Interviewer: The surface this binder covers runs along a helix near the target's N-terminus, taking in the loop before it and a helical stretch near the C-terminus. The target is a YbaB/EbfC DNA-binding family protein from Actinoplanes, and the binder is an 84-residue minibinder.

The target sequence is: MASEPLLEPGMALERIAAWQEDLGRLATRTRAMSDRLGALRITASDPQRLVELTIDTQGALTDIRFGPGATRHGADTLARAVLATLGDARRQAADRTRRIILESIGPDSAAAREMLSRTAERLGETGVPR

The starting design is: MSEEELKKAYIEVVIEVFKLIMKKFVETFSLELVKILRLDAMEQGKELVKEEIPDVDEEELDEELQKISDEFIEIKKKIEKEKQ

How do they meet?

Designer: Two binder helices lie against the target's Ile16, Trp19, Leu23 and Leu26, with polar contacts at its Arg15 and around its Ser109. Every structure and outcome here is computed, so each verdict reflects a model's scoring of the interface and no laboratory measurement.

Interviewer: What happens with Phe29→Tyr and Gln44→Phe in the binder?

Designer: That design ranks worse than the start. Tyr29, in a binder loop, rests on the target's Ala27 and Arg31 as phenylalanine does. Phe44, in the second helix, adds target Leu23 to its contact with Trp19, but the binder's Val13 and Val14 lose target Ile16. Extra bulk may disturb the neighbouring helix, though neither substitution is isolated.

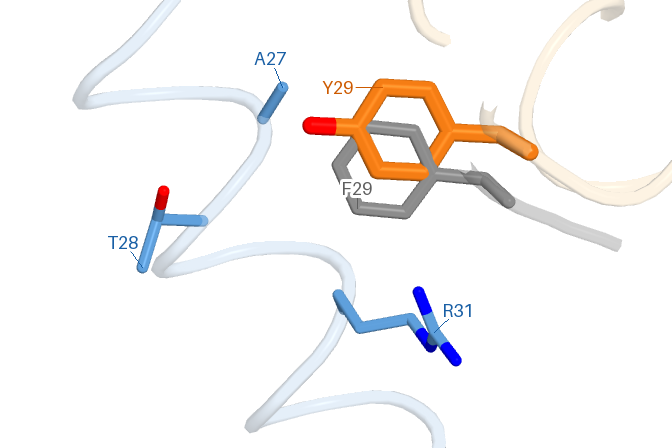
Phe29→Tyr is shown with the old side chain in gray, the new one in orange, and target Ala27, Thr28 and Arg31 in blue. Only one of the repeated predictions is pictured each time, with dashes for its possible hydrogen bonds; a bond that most other predictions lack is treated as absent in the text.

Interviewer: And Lys35→Glu with Gln44→Glu?

Designer: The pair is inferior to the start by the score. Binder position 35 goes from having no stable partner to grazing target Arg118, and Glu44 stays on target Trp19. The target's Arg15 gains a salt bridge to binder Glu51 but loses its packing with binder Leu48.

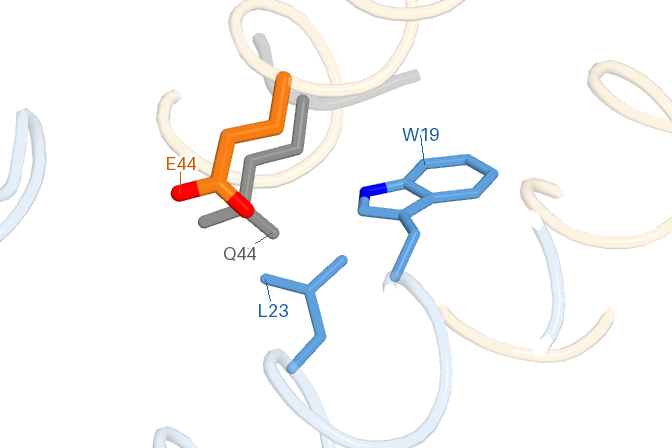
Gln44→Glu is shown beside target Trp19 and Leu23.

Interviewer: What if Gln44→Glu comes with Glu3→Lys instead?

Designer: It ranks far worse than the start. Lys3, in the first helix, makes only a glancing new contact with target Leu7. Glu44 remains against target Trp19, and binder Glu51 again pairs with target Arg15. These contacts don't explain so large a drop.

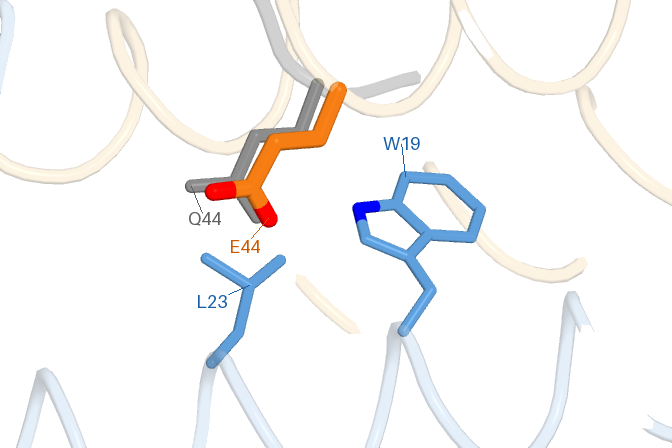
Target Trp19 and Leu23 are drawn around Gln44→Glu.

Interviewer: How does Leu33→Phe fare alone?

Designer: It is expected to reduce affinity. Leucine in this second-helix position touches target Ser34, and phenylalanine reaches target Thr30 as well. Both partners are small and polar, so they may offer a poor seat for an aromatic ring.

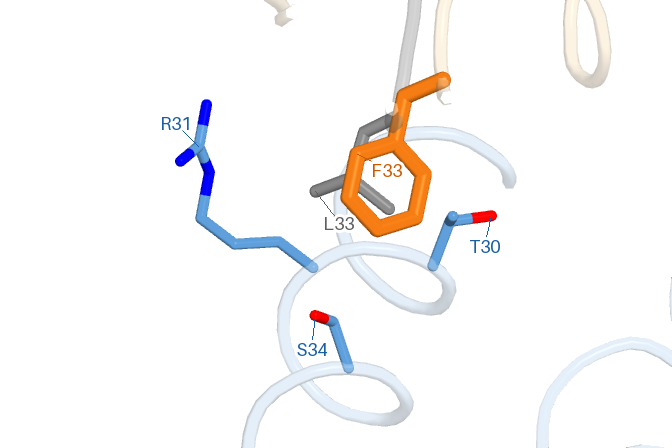
Leu33→Phe appears with target Thr30, Arg31 and Ser34.

Interviewer: What about Leu39→Lys together with Leu48→Phe?

Designer: That design is far inferior by the score. In the start, Leu39 lies on the target's Ala110 and Glu114, and Leu48 on its Arg15, Ile16 and Trp19. The variant cannot be placed reliably, so its contacts are unknown. Adding charge at one packing site and bulk at another could spoil the fit.

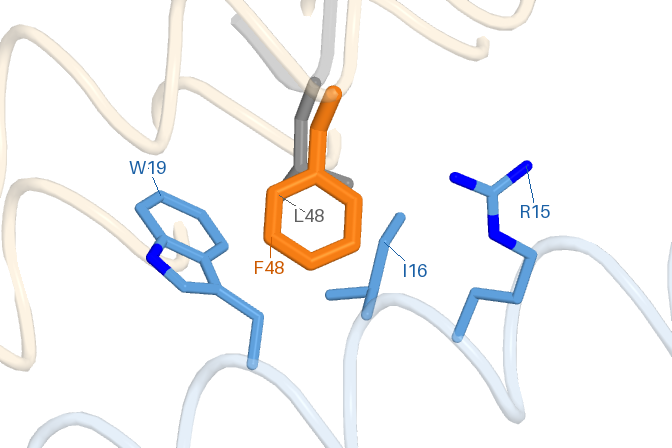
Leu48→Phe is drawn with target Arg15, Ile16 and Trp19.

Interviewer: And Gly45→Arg with Glu52→Phe?

Designer: This ranks far worse than the start, again with no trustworthy binding arrangement. Gly45 originally just brushes target Trp19, so arginine may lack room. Glu52 touches target Leu7 and forms a salt bridge with target Arg15, a bridge phenylalanine cannot make. Either change could be responsible.

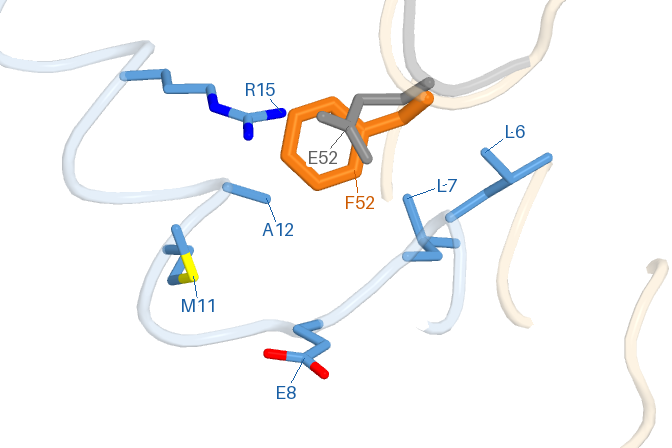
Glu52→Phe is overlaid on the earlier design's pose, near target Leu7, Ala12 and Arg15.

Interviewer: Suppose two acids become amides, Asp40→Gln and Glu52→Gln?

Designer: Together they are expected to reduce affinity. Gln40, in the second helix, keeps hydrogen bonds to the backbone of target Ala110 and Ala111 but loses the one to Ser109. Gln52 stays on target Leu7 and gives up the bridge to Arg15, which binder Glu51 takes over. The lost polar contacts may outweigh the gains.

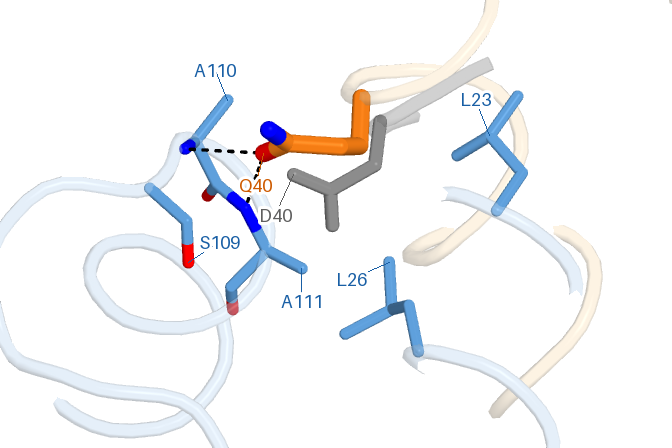
Asp40→Gln is shown among target Leu26, Ser109, Ala110 and Ala111.

Interviewer: What does Ala41→Leu do?

Designer: The design ranks far worse than the start. Alanine scarcely reaches the target's Trp19 and Leu23, while leucine presses on both. However, binder Ile21 loses target Trp19, and binder Leu37 loses target Leu26. The larger side chain probably wedges its neighbours away from their partners.

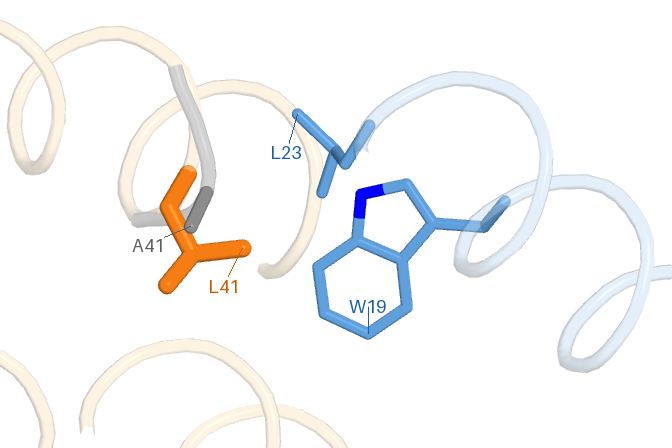
Ala41→Leu appears next to target Trp19 and Leu23.

Interviewer: And Asp40→Gln by itself?

Designer: By the score, it is inferior to the start. Glutamine keeps the hydrogen bonds to target Ser109 and the backbone of Ala110 and Ala111, although it stops packing against Ala110. Binder Lys7 and Ile36 even gain contacts, so the cause of the decline is unclear.

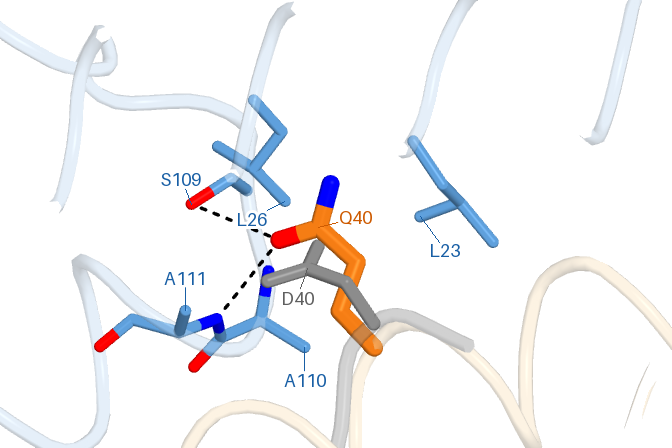
Target Leu26, Ser109, Ala110 and Ala111 surround Asp40→Gln.

Interviewer: What about Gln44→Glu alone?

Designer: It ranks worse, leaving the start as the best design so far. Both side chains lie against target Trp19. Their shapes are similar, so the likely cost is holding a negative charge beside that largely nonpolar ring. This fits both earlier designs containing Glu44.

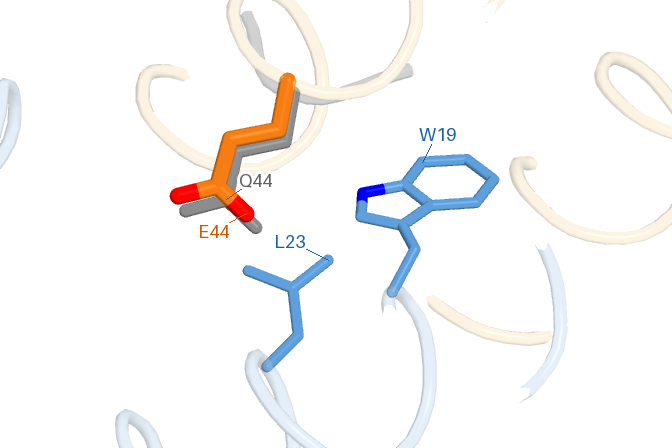
Gln44→Glu is drawn alongside target Trp19 and Leu23.

Interviewer: How about Lys35→Glu with Glu52→Leu?

Designer: This design ranks better and becomes the best design so far, so both substitutions carry forward. Leu52 gives up the salt bridge to target Arg15, but nestles against the target's Leu7, Ala12 and Ile16 and forms a backbone-to-backbone hydrogen bond with Leu7. The binder's first helix also picks up target Leu6 and Pro9, while its Gln44 leaves target Trp19. Glu35 only skims target Arg118. Leucine plausibly helps seat the target's N-terminal loop, though this pair alone cannot assign the credit.

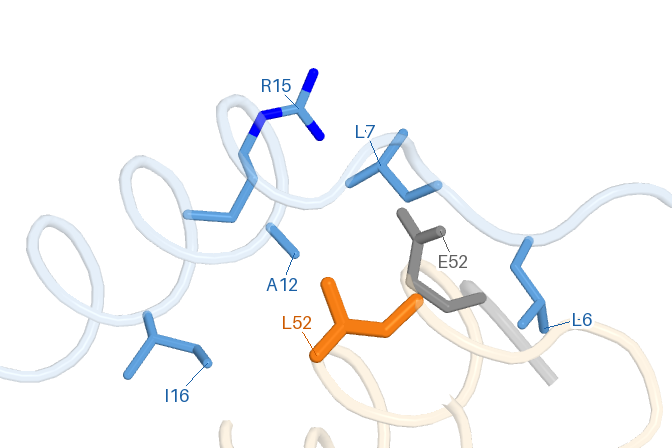
Glu52→Leu is shown with target Leu6, Leu7, Ala12, Arg15 and Ile16.

Interviewer: From there, what do Phe29→Ile and Glu32→Lys do?

Designer: They are expected to reduce affinity. In the best design so far, Phe29 spans the target's Ala27, Thr30 and Arg31, whereas isoleucine reaches only Arg31. Reversing the charge at binder position 32 removes a salt bridge to target Arg118. Either loss could matter, and a new contact between binder Phe25 and target Ala27 apparently doesn't compensate.

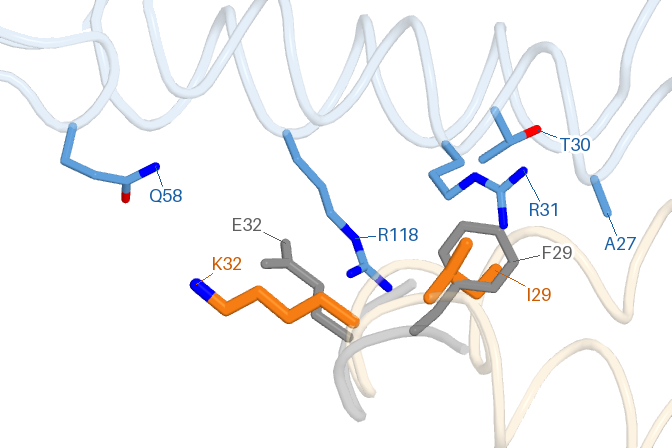
Phe29→Ile and Glu32→Lys appear with target Ala27, Thr30, Arg31 and Arg118.

Interviewer: And Leu37→Asn?

Designer: That ranks worse than the best design so far. Leucine, in the second helix, covers target Leu26 and Thr30. Asparagine keeps Thr30 and hydrogen-bonds to it, but lets go of Leu26. The new bond seems a poor exchange for hydrophobic packing, perhaps because the amide must shed water to make it.

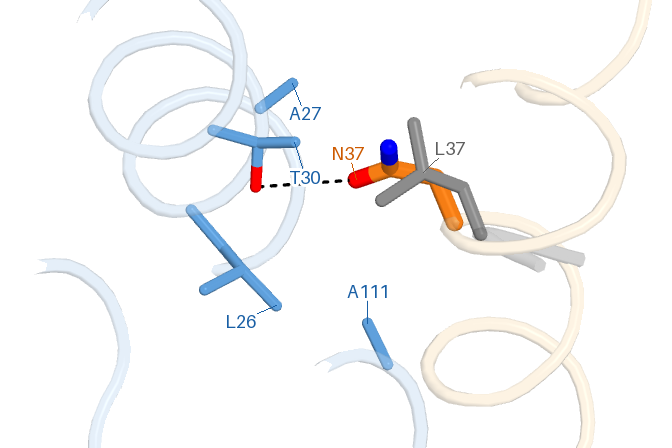
Leu37→Asn is drawn near target Leu26, Ala27, Thr30 and Ala111.

Interviewer: What follows from the binder's Leu6→Ile and Asp40→Leu?

Designer: The result is inferior by the score. Binder Ile6 keeps the target's Leu6 but loses its Pro9. Leu40 retains only target Leu26, since a hydrocarbon side chain cannot hydrogen-bond to Ser109 or the adjoining backbone. The bridge from binder Glu43 to target Arg113 also disappears. Losing this polar network is a likely cause, but it isn't isolated.

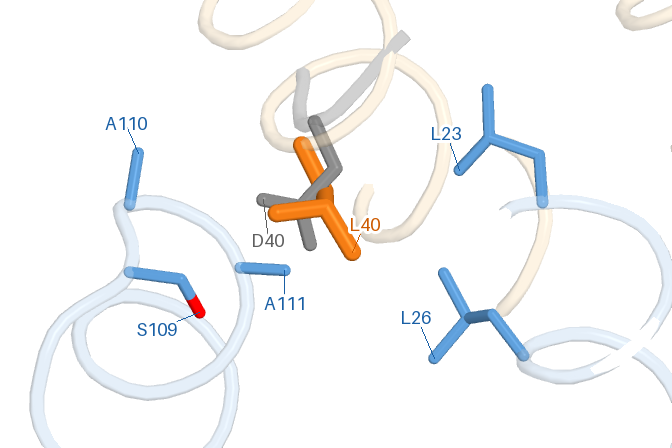
Asp40→Leu is shown beside target Leu26, Ser109, Ala110 and Ala111.

Interviewer: What about Leu52→Glu, restoring the original residue while keeping Glu35?

Designer: It ranks worse, so Leu52 stays. Glutamate recovers the salt bridge to target Arg15 but loses the target's Ala12 and Ile16 and the backbone bond to its Leu7. Binder Tyr10 also loses its hydrogen bond to that leucine and its contact with target Pro9. This single change shows that Leu52 contributes here, probably by organizing the packing around the target's loop.

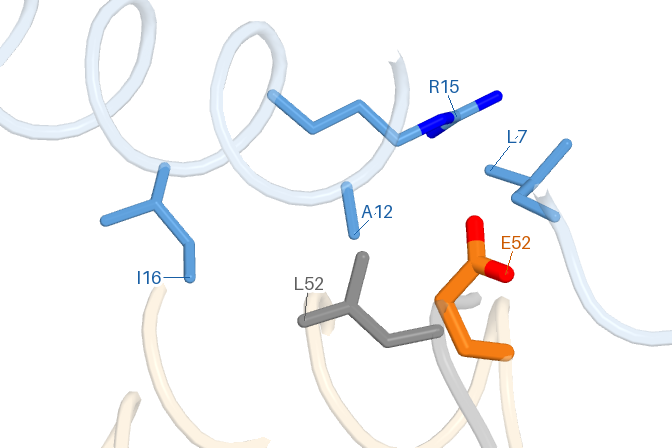
Leu52→Glu appears among target Leu7, Ala12, Arg15 and Ile16.

Interviewer: And Asp40→Gln with Glu35 and Leu52 in place?

Designer: Here it is expected to enhance affinity, and it is carried forward. Gln40 preserves the hydrogen bonds to target Ser109 and the backbone of Ala110 and Ala111, while its packing shifts from Ala110 to Ala111. Binder Glu32 also settles against target Arg118. The same substitution ranks worse in the starting design, so its value depends on the surrounding sequence. A subtly different seating may suit the longer side chain, though the contacts don't establish that.

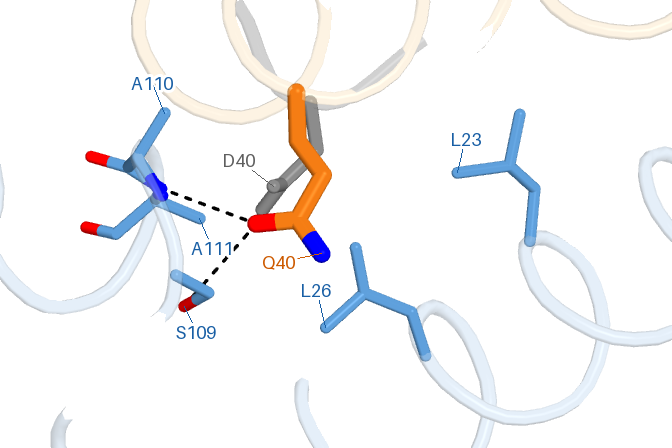
Asp40→Gln is drawn with target Leu23, Leu26, Ser109, Ala110 and Ala111.

Interviewer: What does Thr28→Ile do in the binder?

Designer: The design ranks about the same, so threonine stays. At the end of the first helix, isoleucine turns a faint contact with target Arg31 into real packing, with no evident benefit.

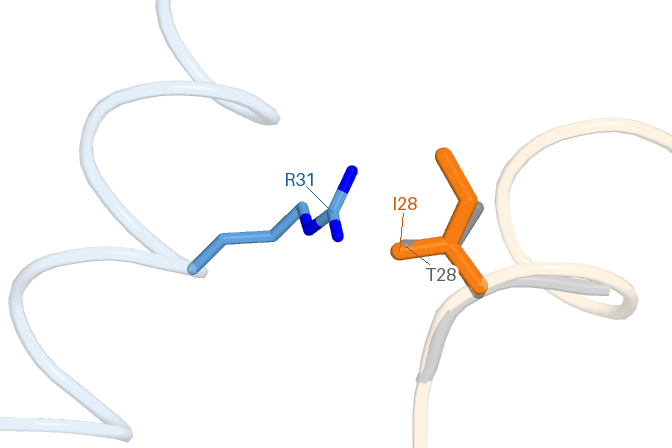
Thr28→Ile is shown next to target Arg31.

Interviewer: Which design is best overall?

Designer: The one carrying Lys35→Glu, Asp40→Gln and Glu52→Leu. It ranks far better than the start, and its interface is predicted with confidence.

Its sequence is: MSEEELKKAYIEVVIEVFKLIMKKFVETFSLELVEILRLQAMEQGKELVKELIPDVDEEELDEELQKISDEFIEIKKKIEKEKQ

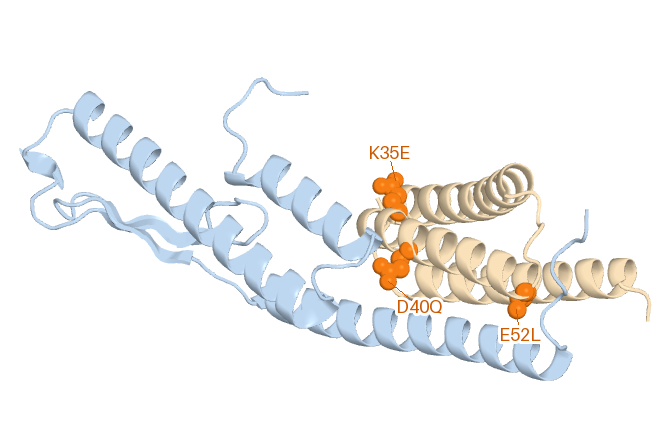
The whole final complex shows the target in pale blue, the binder in pale orange, and the side chains that differ from the start as orange spheres.

Interviewer: So what does this target want from a binder?

Designer: The predictions favor a closely fitted hydrophobic face. The binder's Val14, Val17, Phe18, Ile21 and Leu48 gather around target Trp19, while its Phe29 and Leu37 cover the stretch from target Leu26 to Arg31. At binder position 52, leucine is preferred to a salt-bridging glutamate, and it joins Tyr10 in holding the target's N-terminal loop.

They also favor a hydrogen-bonding side chain at binder position 40, facing target Ser109 and the adjoining backbone, with glutamine ahead of aspartate only where Glu35 and Leu52 are present. In the final model, binder glutamates 32, 35, 43 and 51 pair with target arginines, though their separate contributions are untested.

The predictions argue against extra bulk at binder positions 33 and 41, a negative charge at 44, and a short polar residue at 37. A new contact tends to be of little help when it displaces packing already in place.